Changing a nanobody against a cupin domain-containing protein

The target is a cupin domain-containing protein from Pseudomonadota.

Target sequence: MTFETRLFDVGMDALRQSHLRNEQVFDLVPGQNKDIWQSFNAEGGVPFYPAPGSTLFRFFILSPPDEALTADDWEGIADQFFTQSGIEHCRVDTSRHPLMHATPTEDCVMLLSGHAQLILDKGEPVELRPFDVVRQRKTNHSWVNLGPGPAVFISLMHGVR

Starting nanobody, numbered sequentially rather than by an antibody scheme: QVKLQESGGGLVQPGESLTLSCAVSVRDLIIVEMGWYRQAPGKQREMVASIKIRGSTNYLDSVKGRFTVSRDNTKNTVKLQMNSLKPEDTAIYYCNARTFTGESTQNYWGQGTQVTVSS

Predicted starting complex, target first:
Amino acid sequence: MTFETRLFDVGMDALRQSHLRNEQVFDLVPGQNKDIWQSFNAEGGVPFYPAPGSTLFRFFILSPPDEALTADDWEGIADQFFTQSGIEHCRVDTSRHPLMHATPTEDCVMLLSGHAQLILDKGEPVELRPFDVVRQRKTNHSWVNLGPGPAVFISLMHGVR
Amino acid sequence: QVKLQESGGGLVQPGESLTLSCAVSVRDLIIVEMGWYRQAPGKQREMVASIKIRGSTNYLDSVKGRFTVSRDNTKNTVKLQMNSLKPEDTAIYYCNARTFTGESTQNYWGQGTQVTVSS
């Protein structure tokens, strides 16, 4: 299953009249971050999170976890996820979920569609419904799709020190 | 798009060896399990050998001790060393990769490579 989003880029001409400058279409695919906009790209950022002072506008989609995966499978997946994403330093405590991570960002994350949980270091997992918003500040977390369909998220991430 | 490309097939005599190799077109893909299936004319496709991301293997009983599967997680390649080949090993051999994307898994298949062991 795929989703589509459109970005309408608007601007002003020399007479300060508003107009449509460009339209872009993005296909949203599970497991692929789709970065719609970033204010700038500077030293200190990586593909997974923006540099300090930079803002990133991102979609991401999760499928329901494959129940056939074993604990050993998940250990291997996590090792490769952190290595391939270049975020080994964000792997701070995965005791509650193999993909838990903390980035040097302040985020607002909204669930747009589906049903999900937010896993944190303490307390019960937070159940999320469409239009629920999570504000987080460098916090260790993981998202889990509760199914049966895809969980579609939108995220505004701001890089911090 | 994910594409799998097999190589190493051919025509050999009974008792000889072949090495099959398979490469995946995308390098930053997490692959939970890679392996080899085969299909002889008029037969159903059957699993021959598989290897999981951390090295656990599984083999068809009739090839145990003769075939060895291995993978390189850095290059996303899988190899099948086939020793002591027999006429009954004649088949098209297909590479398979079970990928991990967005918490789920998907299977991808190669186009196949012919292995023929002369009778």
């Amino acid at each position: 299953m795929t989703f589509e989003t459109r970005l309408f880029d608007v601007g002003m001409d020399a007479l300060r009249q508003s107009h449509l400058r460009n339209e872009q279409v993005f296909d949203l695919v599970p497991g692929q971050n789709k970065d719609i906009w970033q204010s700038f790209n500077a030293e200190g950022g990586v593909p997974f999170y923006p540099a300090p002072g930079s803002t990133l506008f991102r979609f991401f989609i999760l499928s329901p976890p494959d129940e056939a995966l074993t604990a050993d499978d998940w250990e291997g997946i996590a090792d490769q996820f952190f290595t391939q994403s270049g975020i080994e330093h964000c792997r701070v405590d995965t005791s509650r979920h193999p993909l838990m991570h903390a980035t040097p960002t302040e985020d607002c994350v909204m669930l747009l569609s589906g049903h999900a949980q937010l896993i944190l270091d303490k307390g019960e997992p937070v159940e999320l419904r469409p239009f629920d918003v999570v504000r987080q500040r460098k916090t260790n977390h993981s998202w889990v799709n509760l199914g049966p369909g895809p969980a579609v998220f939108i995220s505004l991430m701001h890089g911090v020190r | 798009q994910v594409k799998l490309q097999e190589s190493g097939g051919g025509l050999v005599q009974p008792g000889e060896s072949l090495t099959l190799s398979c490469a995946v077109s995308v390098r930053d893909l997490i692959i939970v399990e890679m392996g080899w299936y085969r299909q002889a004319p008029g037969k159903q496709r059957e699993m021959v050998a598989s290897i999981k991301i951390r090295g656990s293997t599984n083999y068809l009983d009739s090839v145990k001790g003769r075939f060895t599967v291995s993978r390189d997680n850095t290059k996303n390649t899988v190899k099948l060393q086939m020793n002591s080949l027999k006429p009954e090993d004649t088949a098209i051999y297909y590479c398979n990769a079970r990928t991990f994307t967005g918490e789920s898994t998907q299977n991808y298949w190669g186009q196949g490579t012919q292995v023929t062991v002369s009778s």

Every structure and binding outcome here is a computer prediction, not a measurement.

Step 1. What follows from changing the nanobody's arginine 54 to lysine, in the CDR2 loop?

Result: The variant scores about level with the start, which is kept. Arg54 lies against a target helix, forming salt bridges with Asp72 and Asp79. Lysine pairs with Glu75 instead, so this acidic patch seems to accept either positive side chain.

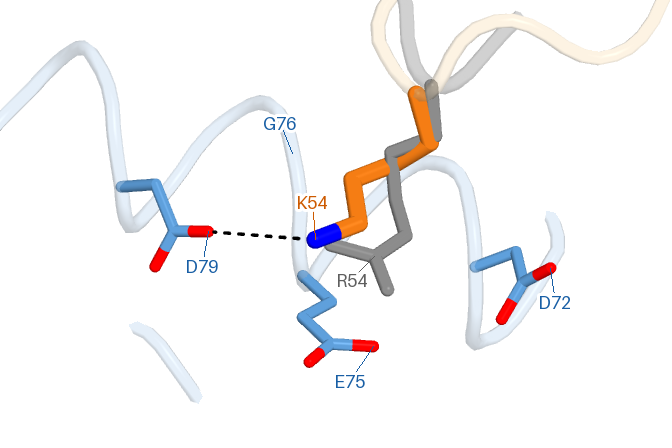
Arginine 54 to lysine near target Asp72, Glu75 and Asp79, with the old side chain gray, the new one orange and target residues blue. Only one of the repeated predictions is pictured each time, with dashes for its possible hydrogen bonds; some don't hold up in repeat predictions, and the text doesn't count them.

Step 2. What about arginine 54 to isoleucine?

Result: This is expected to hurt binding and is dropped. Isoleucine touches only the target's Asp72 and cannot form salt bridges. Since lysine is tolerated, the missing charge is the likely cause.

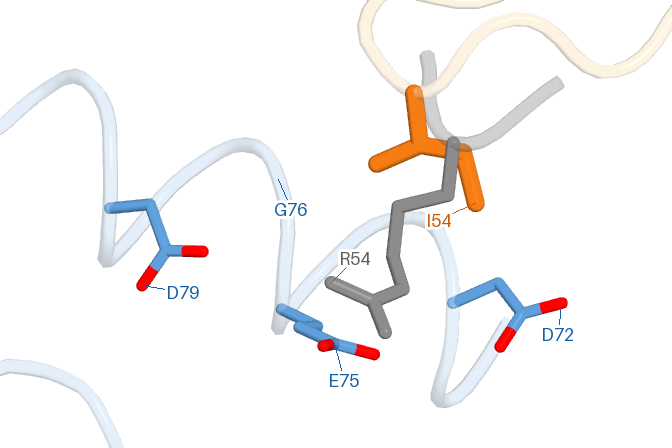
Arginine 54 to isoleucine, with target Asp72, Glu75 and Asp79.

Step 3. How does serine 104 to glycine fare in CDR3?

Result: It scores above the start and becomes the best design so far. Serine only grazes the target's Ser63, Pro64 and Asp66, whereas glycine makes a backbone hydrogen bond with Pro64. The nanobody's Thr101 also gains one with target Ser63, and its Phe100 reaches target Leu99. Glycine's flexibility probably lets the two loops settle together.

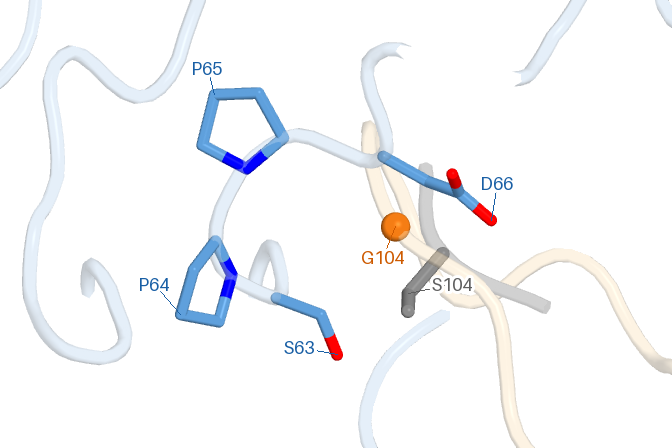
Serine 104 to glycine, with target Ser63 through Asp66.

Step 4. With Gly104 carried forward, what does valine 26 to serine do in CDR1?

Result: The score hardly moves, and valine stays. It only brushes the target's Gln32, and serine finds no lasting partner. Some contacts shift elsewhere, but this position appears peripheral.

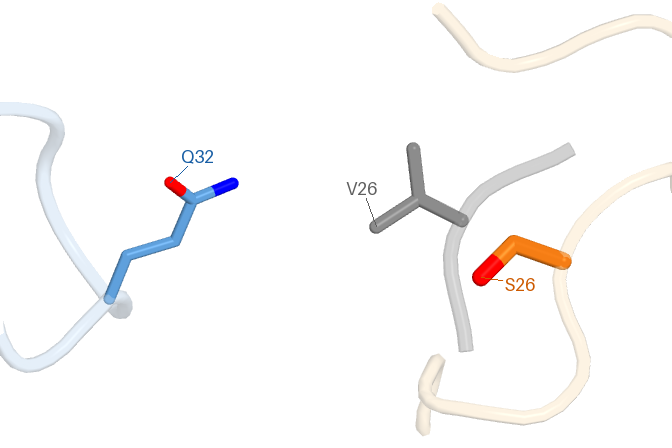
Valine 26 to serine, with target Gln32.

Step 5. What comes of threonine 101 to valine in CDR3?

Result: It is expected neither to help nor to hurt, so threonine remains. Valine, similar in shape but without a hydroxyl, still rests on the target's Pro30 while losing the hydrogen bonds to Ser63. The contacts do not explain why that loss is tolerated.

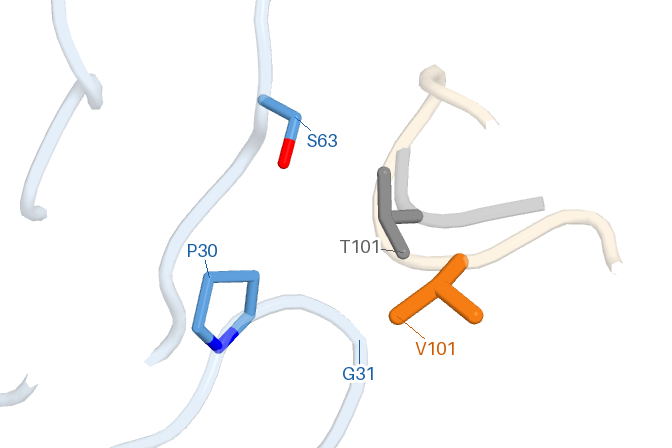
Threonine 101 to valine, with target Pro30, Gly31 and Ser63.

Step 6. How does arginine 98 to lysine, also in CDR3, compare?

Result: The two designs score alike, and arginine is retained. Both residues form a salt bridge with the target's Asp66, suggesting that either can supply the charge.

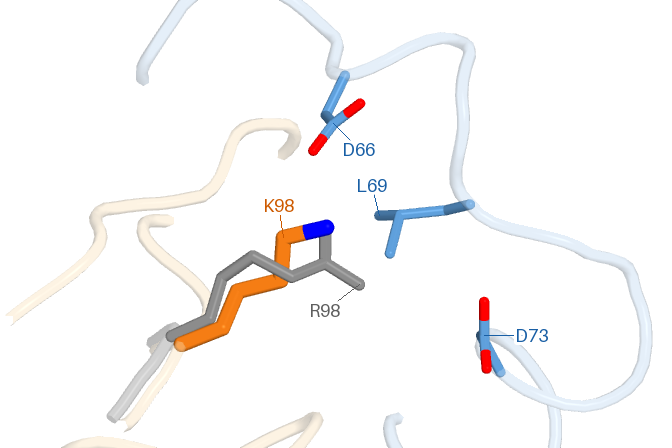
Arginine 98 to lysine, with target Asp66, Leu69 and Asp73.

Step 7. What happens when phenylalanine 100 to tryptophan joins glutamine 106 to glutamate in CDR3?

Result: The pair is expected to help, and both changes enter the best design so far. Tryptophan keeps phenylalanine's contacts with the target's Trp74, Ile77 and Leu99, though not Leu69. Residue 106 merely skims target Met1 in either form. The larger ring may fill this hydrophobic site better, but neither change is tested alone.

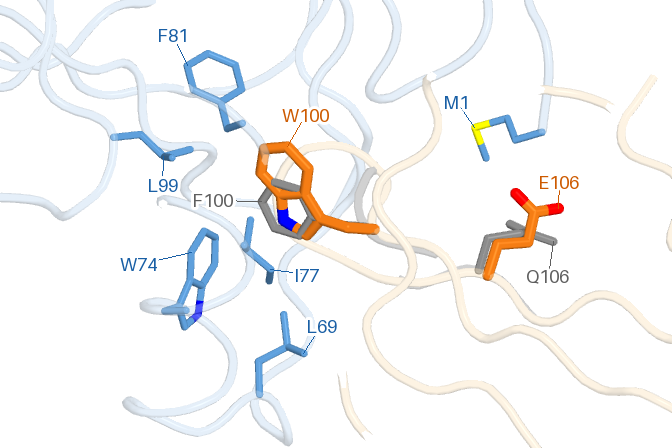
Phenylalanine 100 to tryptophan and glutamine 106 to glutamate, with target Met1, Trp74, Ile77 and Leu99.

Step 8. What is the effect of isoleucine 53 to serine in CDR2, together with glutamate 106 to valine?

Result: This variant scores below the best design so far and is set aside. Ile53 sits against the target's Gly76 and Gln80, which the smaller serine scarcely reaches. Val106 loses the faint contact with target Met1. Poorer packing on the helix is a plausible cause, though the two effects cannot be separated.

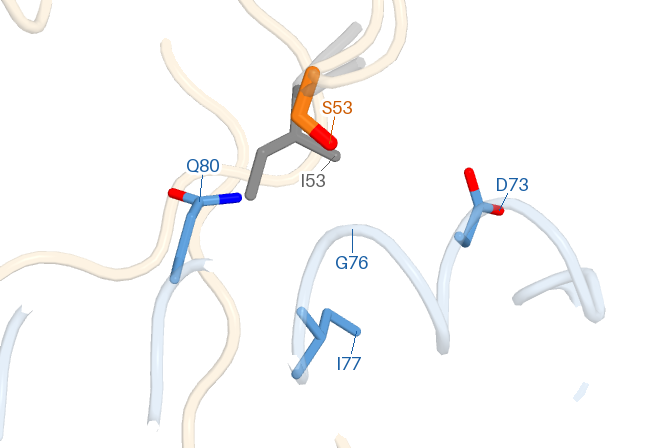
Isoleucine 53 to serine, with target Gly76, Ile77 and Gln80.

Step 9. How does isoleucine 30 to glutamine fare in CDR1?

Result: It is expected to hurt badly and is dropped. Ile30 nestles against the target's Ile77, Gln80 and Phe81, but with glutamine the model cannot place the nanobody reliably. A polar amide probably suits this largely greasy surface poorly.

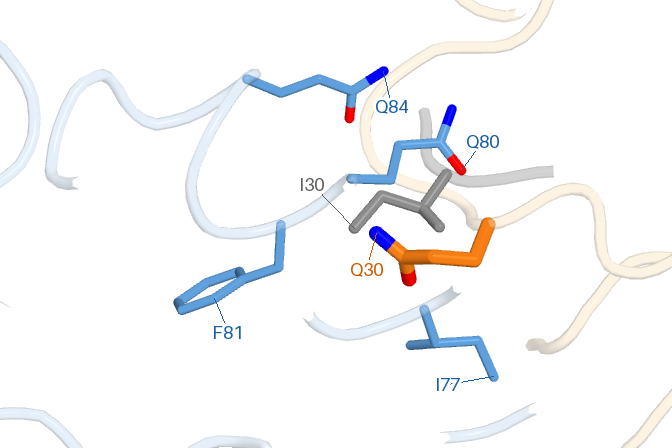
Isoleucine 30 to glutamine, with target Ile77, Gln80 and Phe81.

Step 10. What does glycine 102 to alanine do in CDR3?

Result: The variant scores far below the best design so far, so glycine stays. Gly102 lightly touches the target's Gly31, Leu62, Ser63 and Trp74, and alanine yields no trustworthy complex. There may be no room for a methyl group, or the loop may need a bend that glycine adopts most easily.

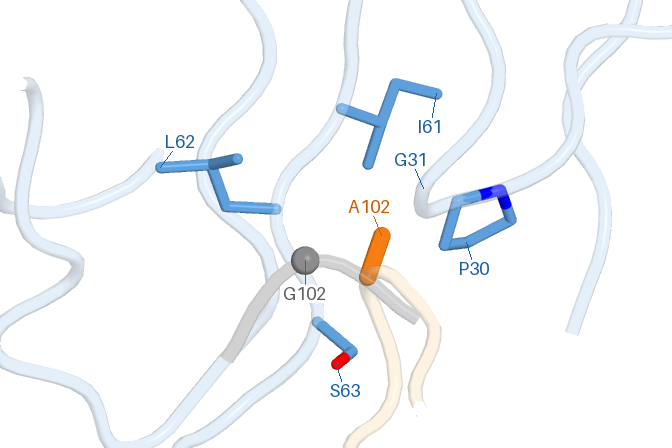
Glycine 102 to alanine, with the variant laid onto the earlier design's pose beside target Gly31, Leu62 and Ser63.

Step 11. What about isoleucine 30 to aspartate combined with threonine 101 to histidine?

Result: Together they are expected to hurt greatly, and neither is kept. The model finds no dependable pose to replace the one in which Ile30 meets the target helix and Thr101 bonds with target Gly31 and Ser63. Given step 9, a charge at position 30 could be enough to explain this, leaving histidine's effect unknown.

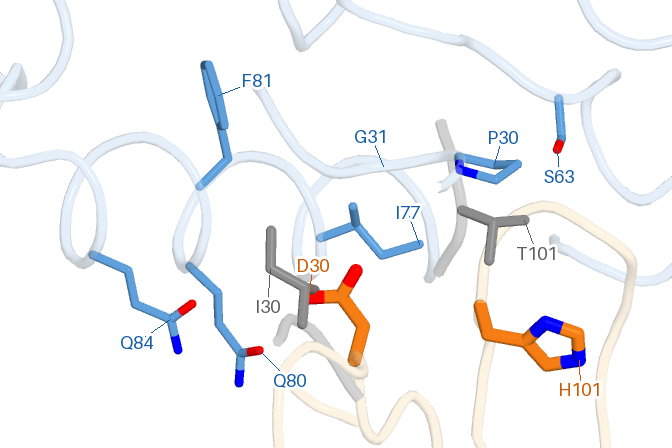
Isoleucine 30 to aspartate and threonine 101 to histidine, with target Pro30, Ser63, Ile77 and Phe81.

Step 12. What follows from glycine 104 to proline?

Result: The score falls far below that of the best design so far, and glycine remains. Its backbone hydrogen bonds with the target's Ser63 and Pro64 give way to glancing contacts, and the nanobody's Thr101 loses its backbone bonds to Ser63. Proline is rigid and has no backbone NH, so it probably prevents the close fit that glycine allows.

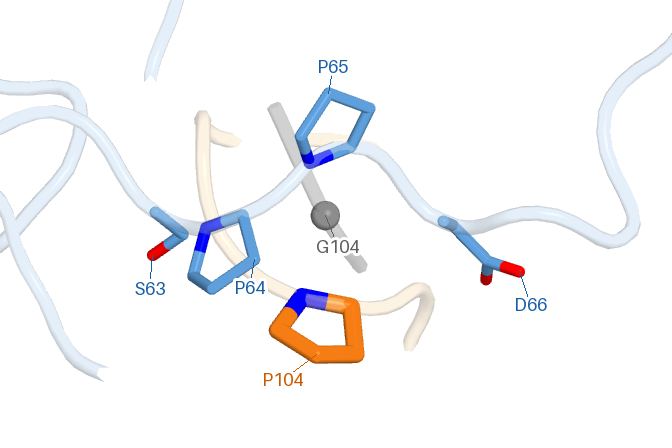
Glycine 104 to proline, with target Ser63 through Asp66.

Step 13. How does tryptophan 100 to tyrosine compare?

Result: Tyrosine is expected to hurt considerably and is not adopted. It touches the target's Leu69, Trp74 and Ile77 but misses Leu99, and the salt bridge from nanobody Arg98 to target Asp66 disappears. Since phenylalanine also reaches Leu99, the trouble may be tyrosine's hydroxyl in a hydrophobic site as well as its smaller ring.

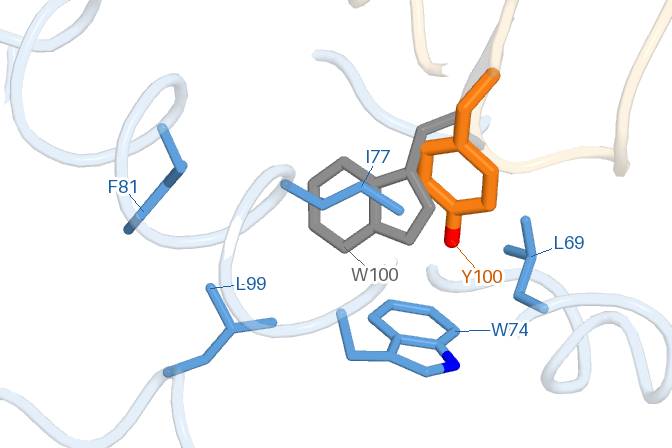
Tryptophan 100 to tyrosine, with target Leu69, Trp74, Ile77 and Leu99.

Step 14. What comes of glutamate 103 to leucine in CDR3?

Result: It scores far below the best design so far and is discarded. Glu103 lies against the target's Leu62, Pro65, Val144 and Asn145, and hydrogen bonds with Ser63, Asp66 and the Asn145 backbone. Leucine touches only target Pro30, and other nanobody contacts fall away. Without a polar tip, the residue apparently cannot hold its place.

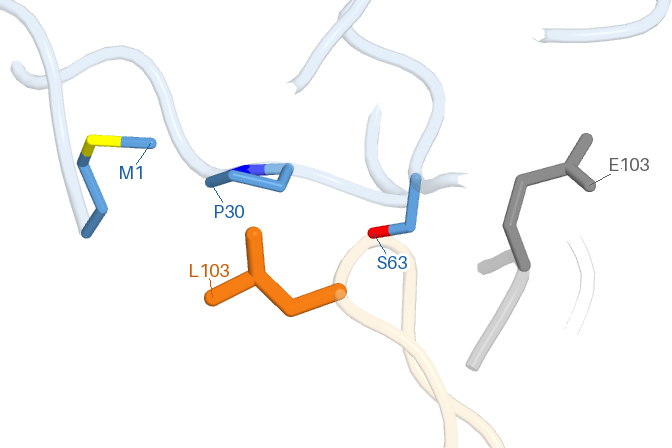
Glutamate 103 to leucine, with the old binder laid onto the new pose beside target Met1, Pro30 and Ser63.

Step 15. And glutamate 103 to glutamine?

Result: This change is expected to help and joins the best design so far. Glutamine keeps the hydrogen bonds to the target's Ser63 and Asn145 and adds packing on Pro64, while giving up Leu62 and the Asp66 bond. The nanobody's Trp100 now reaches target Phe81 too. The amide offers glutamate's reach without its charge, which may be more comfortable when partly buried.

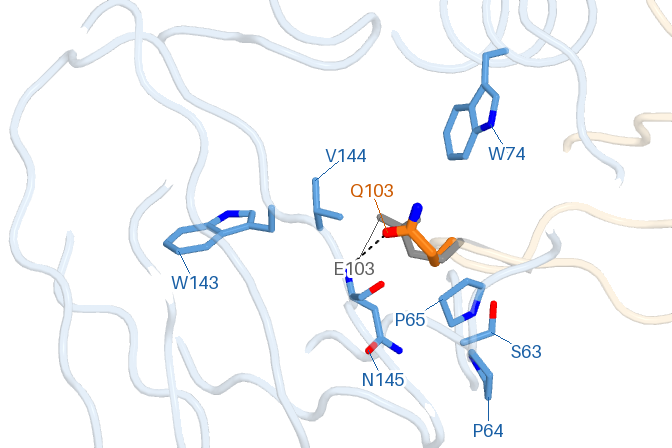
Glutamate 103 to glutamine, with target Ser63, Pro64, Val144 and Asn145.

Step 16. What happens with valine 32 to leucine in CDR1 plus isoleucine 53 to phenylalanine in CDR2?

Result: The combination scores far below the best design so far and is dropped. Val32 contacts the target's Leu69, Asp73 and Ile77, whereas leucine keeps only Ile77. Phe53 adds target Asp79 to Gly76 and Gln80, but nanobody Ile30 loses Phe81 and Arg98 loses its salt bridge. Extra bulk may shift the nanobody on the helix, though either change could be responsible.

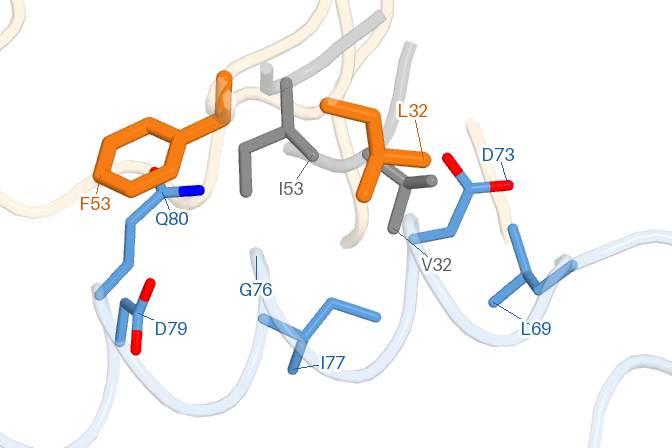
Valine 32 to leucine and isoleucine 53 to phenylalanine, with target Leu69, Asp73, Ile77 and Gln80.

Step 17. What does glutamine 103 to histidine do?

Result: A large loss in binding is expected, so glutamine stays. Histidine trades all of glutamine's contacts for the target's Leu62, and nanobody Thr101 loses its backbone pairing with target Gly31 and Ser63. Polarity alone seems insufficient, as a stiff ring probably cannot reach the Asn145 backbone the way glutamine and glutamate do.

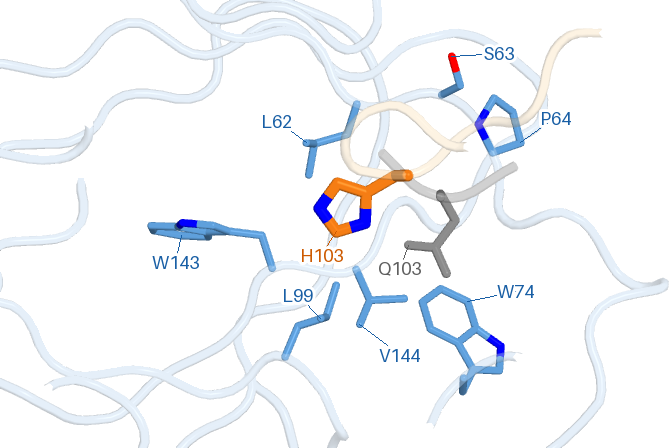
Glutamine 103 to histidine, with target Leu62, Ser63, Pro64 and Val144.

The best design overall comes from step 15 and carries Trp100, Gln103, Gly104 and Glu106. It scores far above the start, and its interface is predicted with confidence.

Final sequence: QVKLQESGGGLVQPGESLTLSCAVSVRDLIIVEMGWYRQAPGKQREMVASIKIRGSTNYLDSVKGRFTVSRDNTKNTVKLQMNSLKPEDTAIYYCNARTWTGQGTENYWGQGTQVTVSS

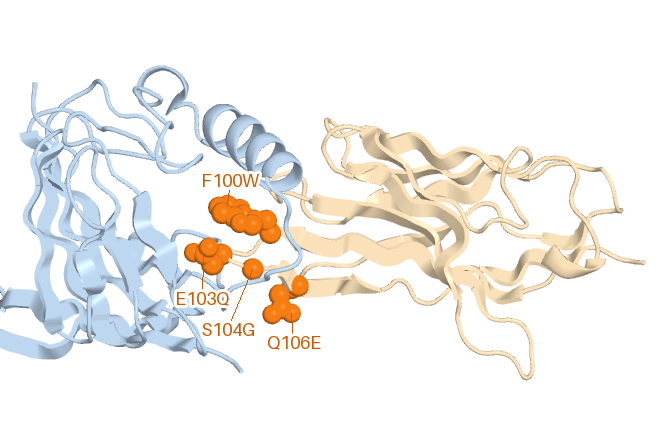
The final complex, with the target pale blue, the nanobody pale orange and side chains that differ from the start as orange spheres.

Against this target, the predictions favor hydrophobic side chains on the helical face around its Trp74, Ile77 and Phe81: isoleucine at nanobody positions 30 and 53, valine at 32 and tryptophan at 100. Support for 32, 53 and tryptophan over phenylalanine comes only from paired changes. They also favor positive charges facing the target's acidic residues, with arginine or lysine at 54 and 98. Lys52, never varied, pairs with target Asp73.

Along the target's Ser63 to Asp66 loop, the predictions favor a close backbone fit from CDR3, with glycine at 102 and 104 and a flexible, neutral glutamine at 103 reaching target Asn145. Position 101 accepts threonine or valine, and 26 seems to matter little. They argue against polar residues at 30, isoleucine at 54, tyrosine at 100, even a small side chain at 102, leucine or histidine at 103, and proline at 104.